A binder for this site on a putative gamma-glutamylcyclotransferase from Yarrowia faces a mixed chemical problem. The site's strands and loops set oily side chains among charged ones and exposed backbone, so covering the former risks stripping water from polar groups that then need new partners.

Target sequence: MSPPNSNLIVIAPQNPPTQNSPYSLLRRKRMSTAFFYGTLTRPEVLGRVIANSFEVPAHVKVSPATLHDHVRYHVKNRDYPGVIAKSGASVQGTVAFNLSDSDVAKLDVFEGEDYKRVVVDVDVDGTKVPAHLYLWIGGEDRLDDKEWDVNVFVKEKMDSWLYEELGVHVKTRE

The starting design is a two-helix minibinder of 65 residues: MDEIIEELKEIIHILSVRLMDLESSEDDSEEEDREYSFLFKLIFALMRILRRAQAARAKEEEENQ

In silico complex, binder last:
């Protein structure tokens, strides 16, 4: 029996001699649904963050999706965006289904303290689907009022992210 | 037809809401785990059907042009 994910160590303590802990018995098999709007819309980046791979793991299903009444701005002096509410605006992105607890833990570390997970409705082929969103909470003064462009990221930045030794950004540093 | 497509969208939405409720539930229930797995598979099957219905409607509209 394989563990759920080789990186689940972040959640579990260490040695099995304390296996009488009831905490390990509360583990559920239910997954999470999340909407992505920035660098994680790229399968290469998502796969790197949750599986240390250039591909999204097979257990995760991804579809194009639209988030209405929000806008995606560039974060000042960074390569990534933040999303905030804005009536009448829309954000093109992706929805990922079936994210494990380990996947979410890695995503939470990747996003850091400037984002908060909230539940929103996203549009998938005309259907409303609830999903977790990493909403920007780092202050609007840290956003440019210039929309972030994923194509610029892909063209200019993504390769260096993918081929750096760690391949994962921790947004709370610096 | 348009009515069938809209009904299918509503069904998918209702099931997706239940799926999120299960994601958020604090109950440690094997029954809810099985329900989650069932709903996940059903939602994706229905989404495939929706896409085929939308494509068929688009083709009918093209032919009536």
């Amino acid at each position: 029996m394989s563990p759920p994910n080789s990186n689940l160590i972040v959640i579990a303590p260490q040695n099995p001699p304390t296996q009488n802990s009831p905490y390990s018995l509360l583990r559920r098999k239910r997954m999470s649904t999340a909407f992505f709007y920035g660098t994680l819309t790229r399968p290469e980046v998502l796969g790197r963050v949750i599986a240390n791979s250039f591909e999204v793991p097979a257990h995760v299903k991804v579809s194009p999706a639209t988030l209405h009444d929000h806008v995606r701005y560039h974060v000042k002096n960074r390569d990534y965006p933040g999303v905030i509410a804005k009536s009448g605006a829309s954000v093109q992105g992706t929805v990922a289904f079936n994210l494990s607890d380990s996947d979410v833990a890695k995503l939470d570390v990747f996003e850091g303290e400037d984002y908060k997970r909230v539940v929103v409705d996203v549009d998938v082929d005309g259907t409303k689907v609830p999903a977790h969103l990493y909403l920007w909470i780092g202050g609007e003064d840290r956003l440019d009022d210039k929309e972030w462009d994923v194509n610029v990221f892909v063209k200019e930045k993504m390769d260096s992210w993918l081929y750096e030794e760690l391949g994962v950004h921790v947004k709370t540093r610096e | 037809m348009d009515e069938i497509i809209e009904e299918l969208k509503e069904i998918i939405h209702i099931l997706s809401v239940r799926l999120m409720d299960l994601e958020s539930s604090e109950d440690d229930s094997e029954e809810e785990d099985r329900e989650y797995s069932f709903l996940f598979k059903l939602i994706f099957a229905l989404m495939r059907i929706l896409r085929r219905a939308q494509a068929a409607r688009a083709k009918e509209e093209e032919e009536n042009q």

All structures and binding outcomes here are computed, and none is measured. Each design is built from and compared with the current lead, meaning the best design so far.

## Design 1

Is the Y36E, L50H variant predicted to lose affinity? Yes, heavily, and it has no reliable bound arrangement. Binder Tyr36 in helix 2 rests against target Arg30 and Met31 and hydrogen-bonds to the Met31 backbone, while binder Leu50 only grazes the target. Glutamate lacks tyrosine's ring and hydroxyl, a plausible cost, though the histidine may contribute.

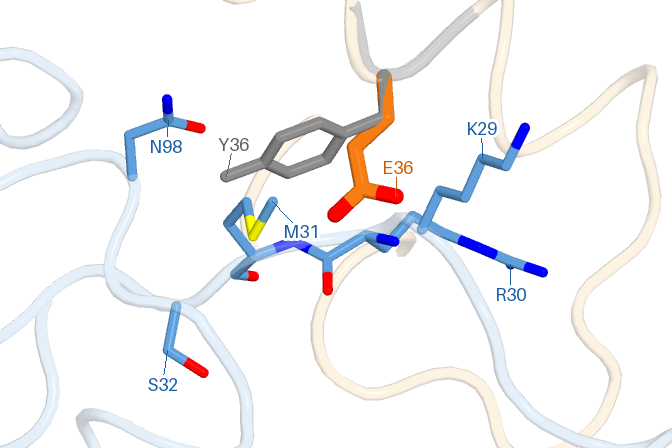
Y36E is overlaid on the earlier pose, with the old side chain gray, the new one orange, and target residues including Arg30 and Met31 blue. Only one of the repeated predictions is pictured each time, with dashes for its possible hydrogen bonds; the description keeps to bonds found in a majority of the models.

## Design 2

Do K9I and M20E leave predicted affinity intact? No, it drops steeply, and the binder cannot be placed with confidence. In helix 1, binder Lys9 touches target Gly126, and binder Met20 nestles against target Val119, Pro130, Ala131 and His132. A charge on that largely nonpolar patch is probably costly, but neither change is tested alone.

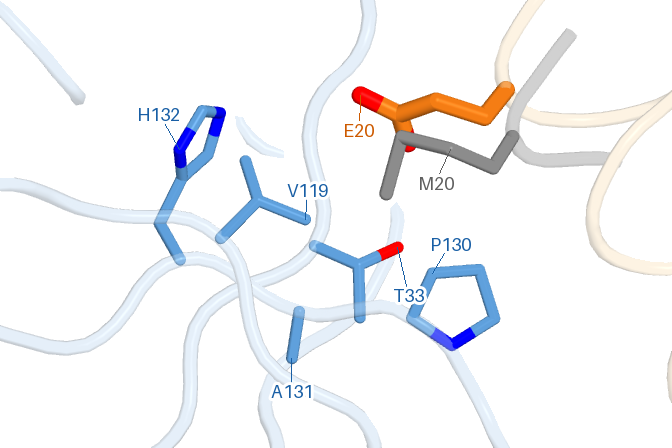
M20E is shown beside target Val119, Pro130, Ala131 and His132.

## Design 3

Would S25N, D27N and F40M hurt the binder's modelled grip? Yes, predicted binding weakens. Binder Phe40 in helix 2 covers target Lys61, Phe97 and Asn98, whereas methionine misses Lys61. In the binder's loop, Asn25 loses serine's faint contacts, and Asn27 lacks Asp27's backbone hydrogen bond to target Arg30. Either region could account for the decline.

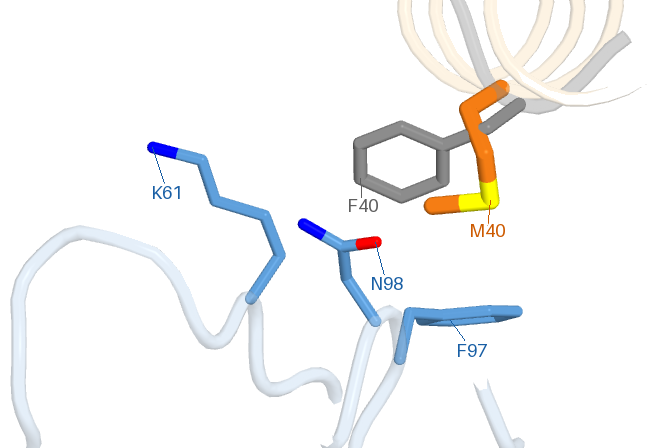
F40M is shown beside target Lys61, Phe97 and Asn98.

## Design 4

Does the M20I, F44L variant lose predicted affinity? Yes, by a wide margin, leaving no dependable model of the complex. Binder Met20 reaches the target's Val119 patch, and binder Phe44 in helix 2 leans on target Lys61 and Phe97. Both replacements are hydrophobic but shorter and branched, suggesting that reach and shape matter too.

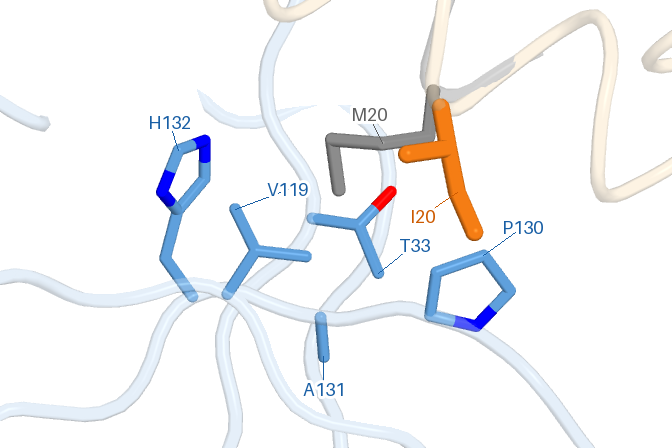
M20I is overlaid on the earlier pose near target Val119, Pro130 and His132.

## Design 5

Do M20F and D28L leave modelled affinity intact? Predicted affinity actually increases, and this design becomes the current lead. Binder Phe20 keeps methionine's contacts with target Val119, Pro130, Ala131 and His132, and binder Val17 now meets Pro130. The ring may fill this patch better, though its effect is not isolated.

In the loop, binder Leu28 gives up aspartate's glancing contacts. Binder Asp27 and Glu32 lose their hydrogen bond and salt bridge to target Arg30, and binder Asp33 leaves target Lys29, so those links appear dispensable.

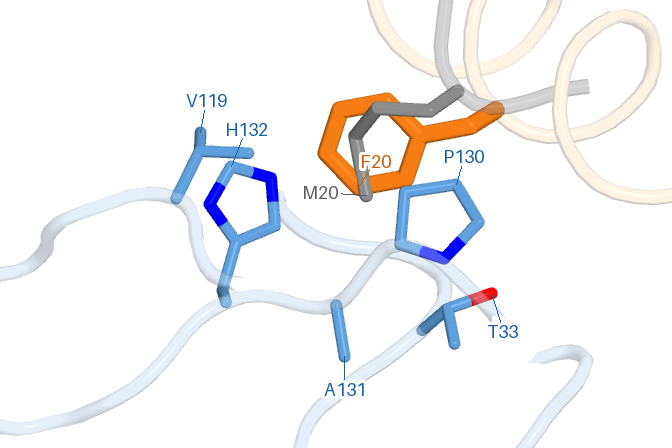
M20F is shown beside target Val119, Pro130, Ala131 and His132.

## Design 6

Would K9R, E23H and M47V loosen the predicted grip? Yes, severely, and no convincing complex emerges. Binder Glu23 in helix 1 touches target Ser32 and hydrogen-bonds to the backbone and side chain of target Thr33. Binder Lys9 meets target Gly126 and Thr127, while binder Met47 in helix 2 meets target Val124. Histidine may disrupt the hydrogen bonds and valine may fall short, but the effects cannot be separated.

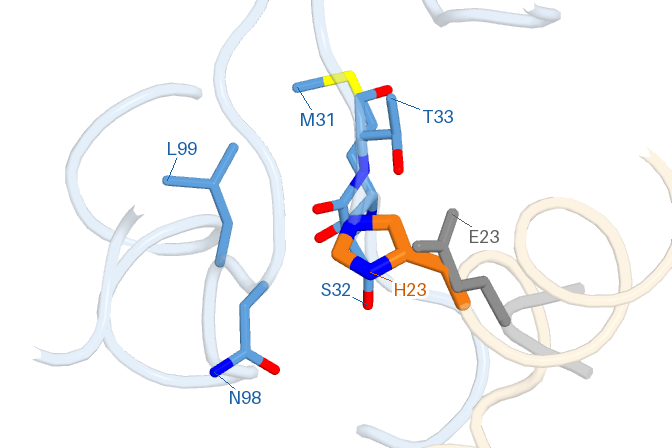
E23H is overlaid on the earlier pose near target Met31, Ser32 and Thr33.

## Design 7

Is the K9T, F40E variant expected to lose affinity? Yes, the predicted loss is large, and the binder's placement becomes uncertain. Glutamate could in principle pair with target Lys61, but it probably cannot replace binder Phe40's ring against target Phe97. Shortening binder Lys9 beside target Gly126 may add to the loss.

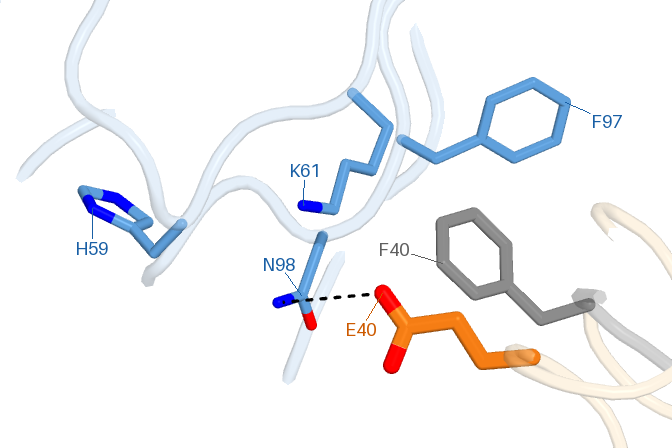
F40E is shown beside target His59, Lys61, Phe97 and Asn98.

## Design 8

Does E23Q leave predicted affinity intact? Yes, it is about the same, and the current lead keeps Glu23. Binder Gln23 loses the bond to target Thr33's backbone but retains the one to its side chain, and touches target Met31 as well as Ser32. A negative charge seems unnecessary here.

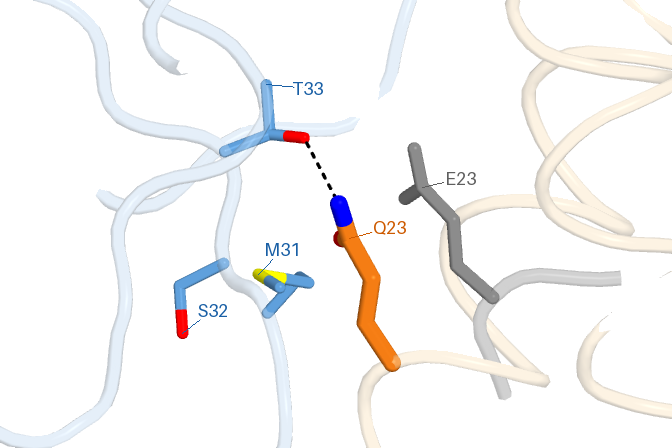
E23Q is shown beside target Met31, Ser32 and Thr33.

## Design 9

Would I12H, H13N and E23K hurt modelled binding? Yes, it weakens greatly, with no trustworthy bound structure. Along helix 1, binder Ile12 rests on target Thr127, and binder His13 lies against target Lys128 and hydrogen-bonds to its backbone. Both contacts may suffer, and lysine's side chain at binder position 23 cannot accept hydrogen bonds from target Thr33.

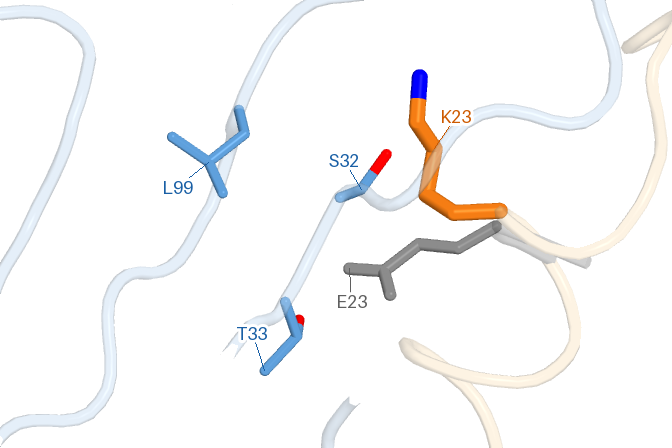
E23K is overlaid on the earlier pose near target Ser32, Thr33 and Leu99.

## Design 10

Does the Y36A variant lose predicted affinity? Yes, it does. In the current lead, binder Tyr36 only brushes target Asn98, and alanine makes no lasting contact. So small a difference in contacts does not explain the loss.

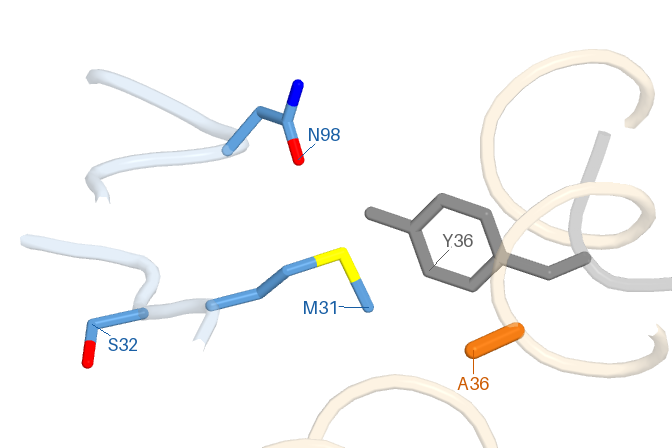
Y36A is shown beside target Met31, Ser32 and Asn98.

## Design 11

Do K9E, F40V and F44V leave computed affinity intact? No, it falls sharply, and the bound position is unresolved. Binder Phe40 and Phe44 together cover target Lys61 and Phe97, and valines are probably too small to do so. The charge reversal at binder position 9, near target Gly126, may also matter.

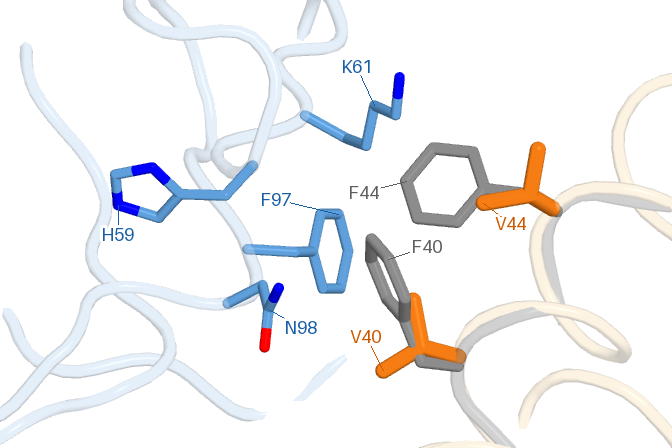
F40V and F44V are overlaid on the earlier pose near target Lys61, Phe97 and Asn98.

## Design 12

Would I12Q, M47I and Q54R hurt the predicted grip? Yes, greatly, and the new contacts cannot be trusted. Binder Ile12 and Met47 supply nonpolar contact with target Thr127 and Val124, respectively, while binder Gln54 in helix 2 hydrogen-bonds to target Asp125's backbone. Added polarity, branching or charge could each upset the fit around this target turn.

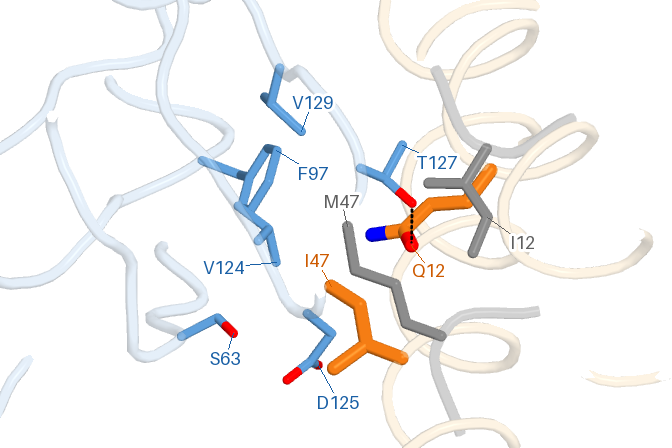
M47I and I12Q are shown beside target Phe97, Val124, Asp125 and Thr127.

## Design 13

Is the E23L, F40A variant predicted to lose affinity? Yes, a great deal, with no credible bound arrangement. Leucine cannot make binder Glu23's hydrogen bonds to target Thr33, and alanine removes binder Phe40's ring from target Phe97. Both helices plausibly lose a foothold.

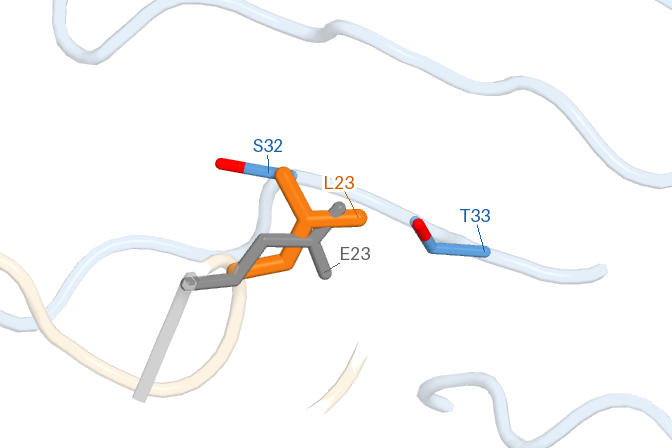
E23L is overlaid on the earlier pose near target Ser32 and Thr33.

## Design 14

Does E23L alone leave modelled affinity intact? No, it drops. Binder Leu23 touches target Met31 and Ser32, as glutamine does, but makes no hydrogen bond to target Thr33, which points to the value of that bond. The loss is milder than in design 13, implying that F40A adds harm there.

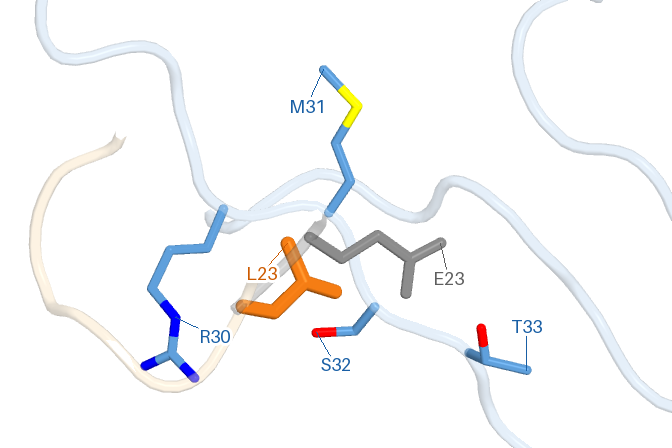
E23L is shown beside target Arg30, Met31, Ser32 and Thr33.

## Design 15

Would K9Q hurt the binder's modelled grip? No, predicted binding improves, and the change joins the current lead. Binder Gln9 gives up lysine's contact with target Thr127, stays against Gly126 and adds a hydrogen bond to target Asp125's backbone. Binder Met47 also regains contact with target Phe97. The amide seems well suited to the turn's exposed backbone.

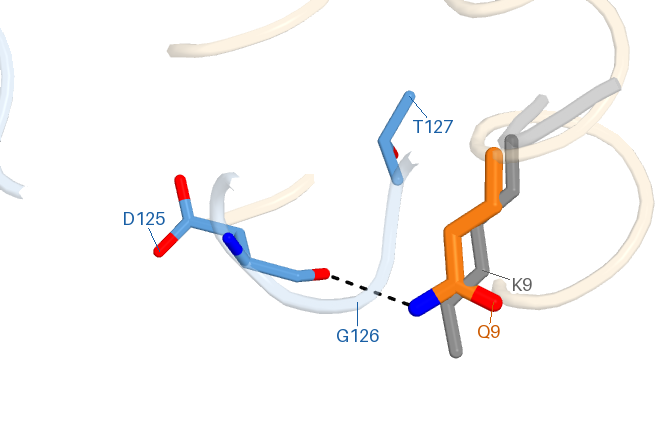
K9Q is shown beside target Asp125, Gly126 and Thr127.

## Design 16

Does the S37D variant lose predicted affinity? No, it is roughly preserved, and the change is not carried forward. Binder Ser37 in helix 2 has no persistent target partner, whereas aspartate forms a salt bridge with target Arg28, which binder Tyr36 now also touches. The cost of dehydrating the charges may offset their attraction.

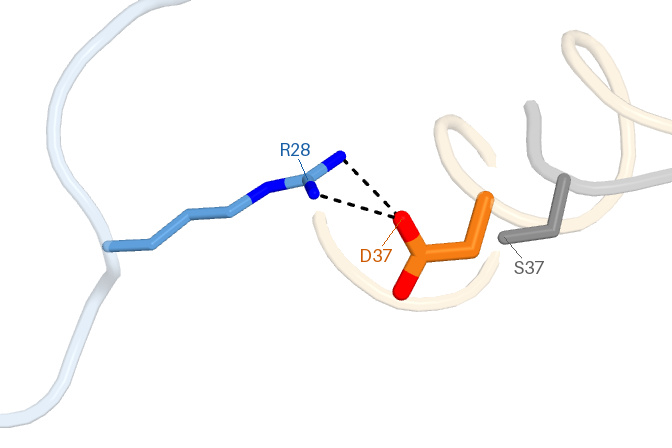
S37D is shown beside target Arg28.

## Design 17

Do H13E, D27T and F44V leave computed affinity intact? No, it drops steeply. Binder Glu13 keeps histidine's contacts with target Lys128 and adds Thr127, while binder position 27 still only skims the target. Binder Val44 retains target Lys61 but loses Phe97.

Elsewhere, binder Val17 leaves target Pro130, binder Tyr36 loses a hydrogen bond to target Asn98, and binder Arg51 approaches the like-charged target Lys61. Reduced cover of Phe97 is thus one plausible cause among several.

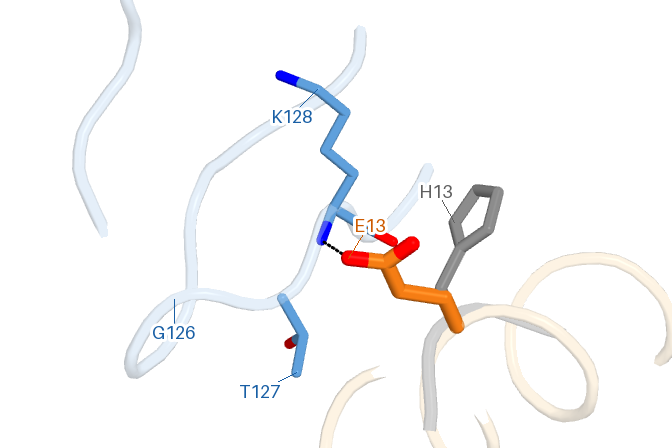
H13E is shown beside target Gly126, Thr127 and Lys128.

## Design 18

Would Q9Y and Q54R weaken predicted binding? Yes, drastically, and the binder finds no well-defined position. Binder Gln9 and Gln54 each hydrogen-bond to target Asp125's backbone, one from each helix. The bulkier replacements may not fit that geometry, though their separate effects are unknown.

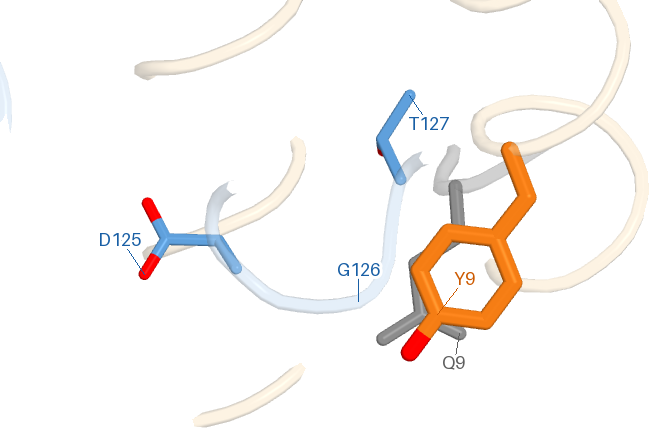
Q9Y is shown beside target Asp125, Gly126 and Thr127.

## Design 19

Is the S16A, E30P, F44M variant expected to lose affinity? No, it gains predicted affinity and becomes the current lead. Binder Ala16 in helix 1 keeps serine's contact with target Val129, and binder Met44 keeps phenylalanine's with target Lys61 and Phe97. Binder position 30 has no stable target contact before or after. Alanine may better suit the nonpolar valine, and proline may steady the start of helix 2, but no single change can take the credit.

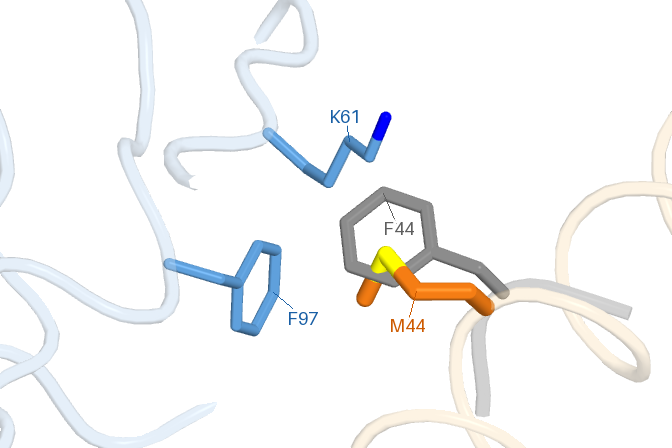
F44M is shown beside target Lys61 and Phe97.

## The best design

Design 19 is the best overall, with far better predicted binding than the start and a confidently modelled interface. It carries K9Q, S16A, M20F, D28L, E30P and F44M.

Final sequence: MDEIIEELQEIIHILAVRLFDLESSEDLSPEEDREYSFLFKLIMALMRILRRAQAARAKEEEENQ

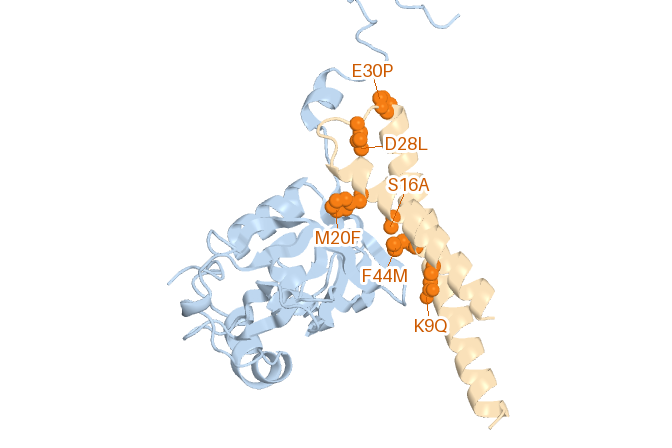
The whole final complex shows the target in pale blue and the binder in pale orange, with side chains that differ from the start as orange spheres.

## What this target wants

The predictions favor substantial hydrophobic side chains on two patches. Binder position 20, phenylalanine in the best design, covers target Val119 and Pro130 through His132, with binder Ile12, Ala16 and Val17 alongside. Around target Phe97, they favor Phe40, methionine or phenylalanine at 44, and Met47 on the binder. Designs with charged or shorter side chains at 20, 40, 44 or 47 fare poorly, although all carry other changes too.

Around these patches, the predictions favor well-placed hydrogen bonds: glutamine at binder position 9 for target Asp125's backbone, and glutamate or glutamine, rather than leucine, at binder position 23 for target Thr33. The best design also retains binder His13 against target Lys128, and binder Arg51 and Gln54 against target Asp125, though their individual worth is untested. Trimming binder Tyr36 to alanine is best avoided, while salt bridges to the target's Arg28 and Arg30 loop appear to offer little predicted benefit.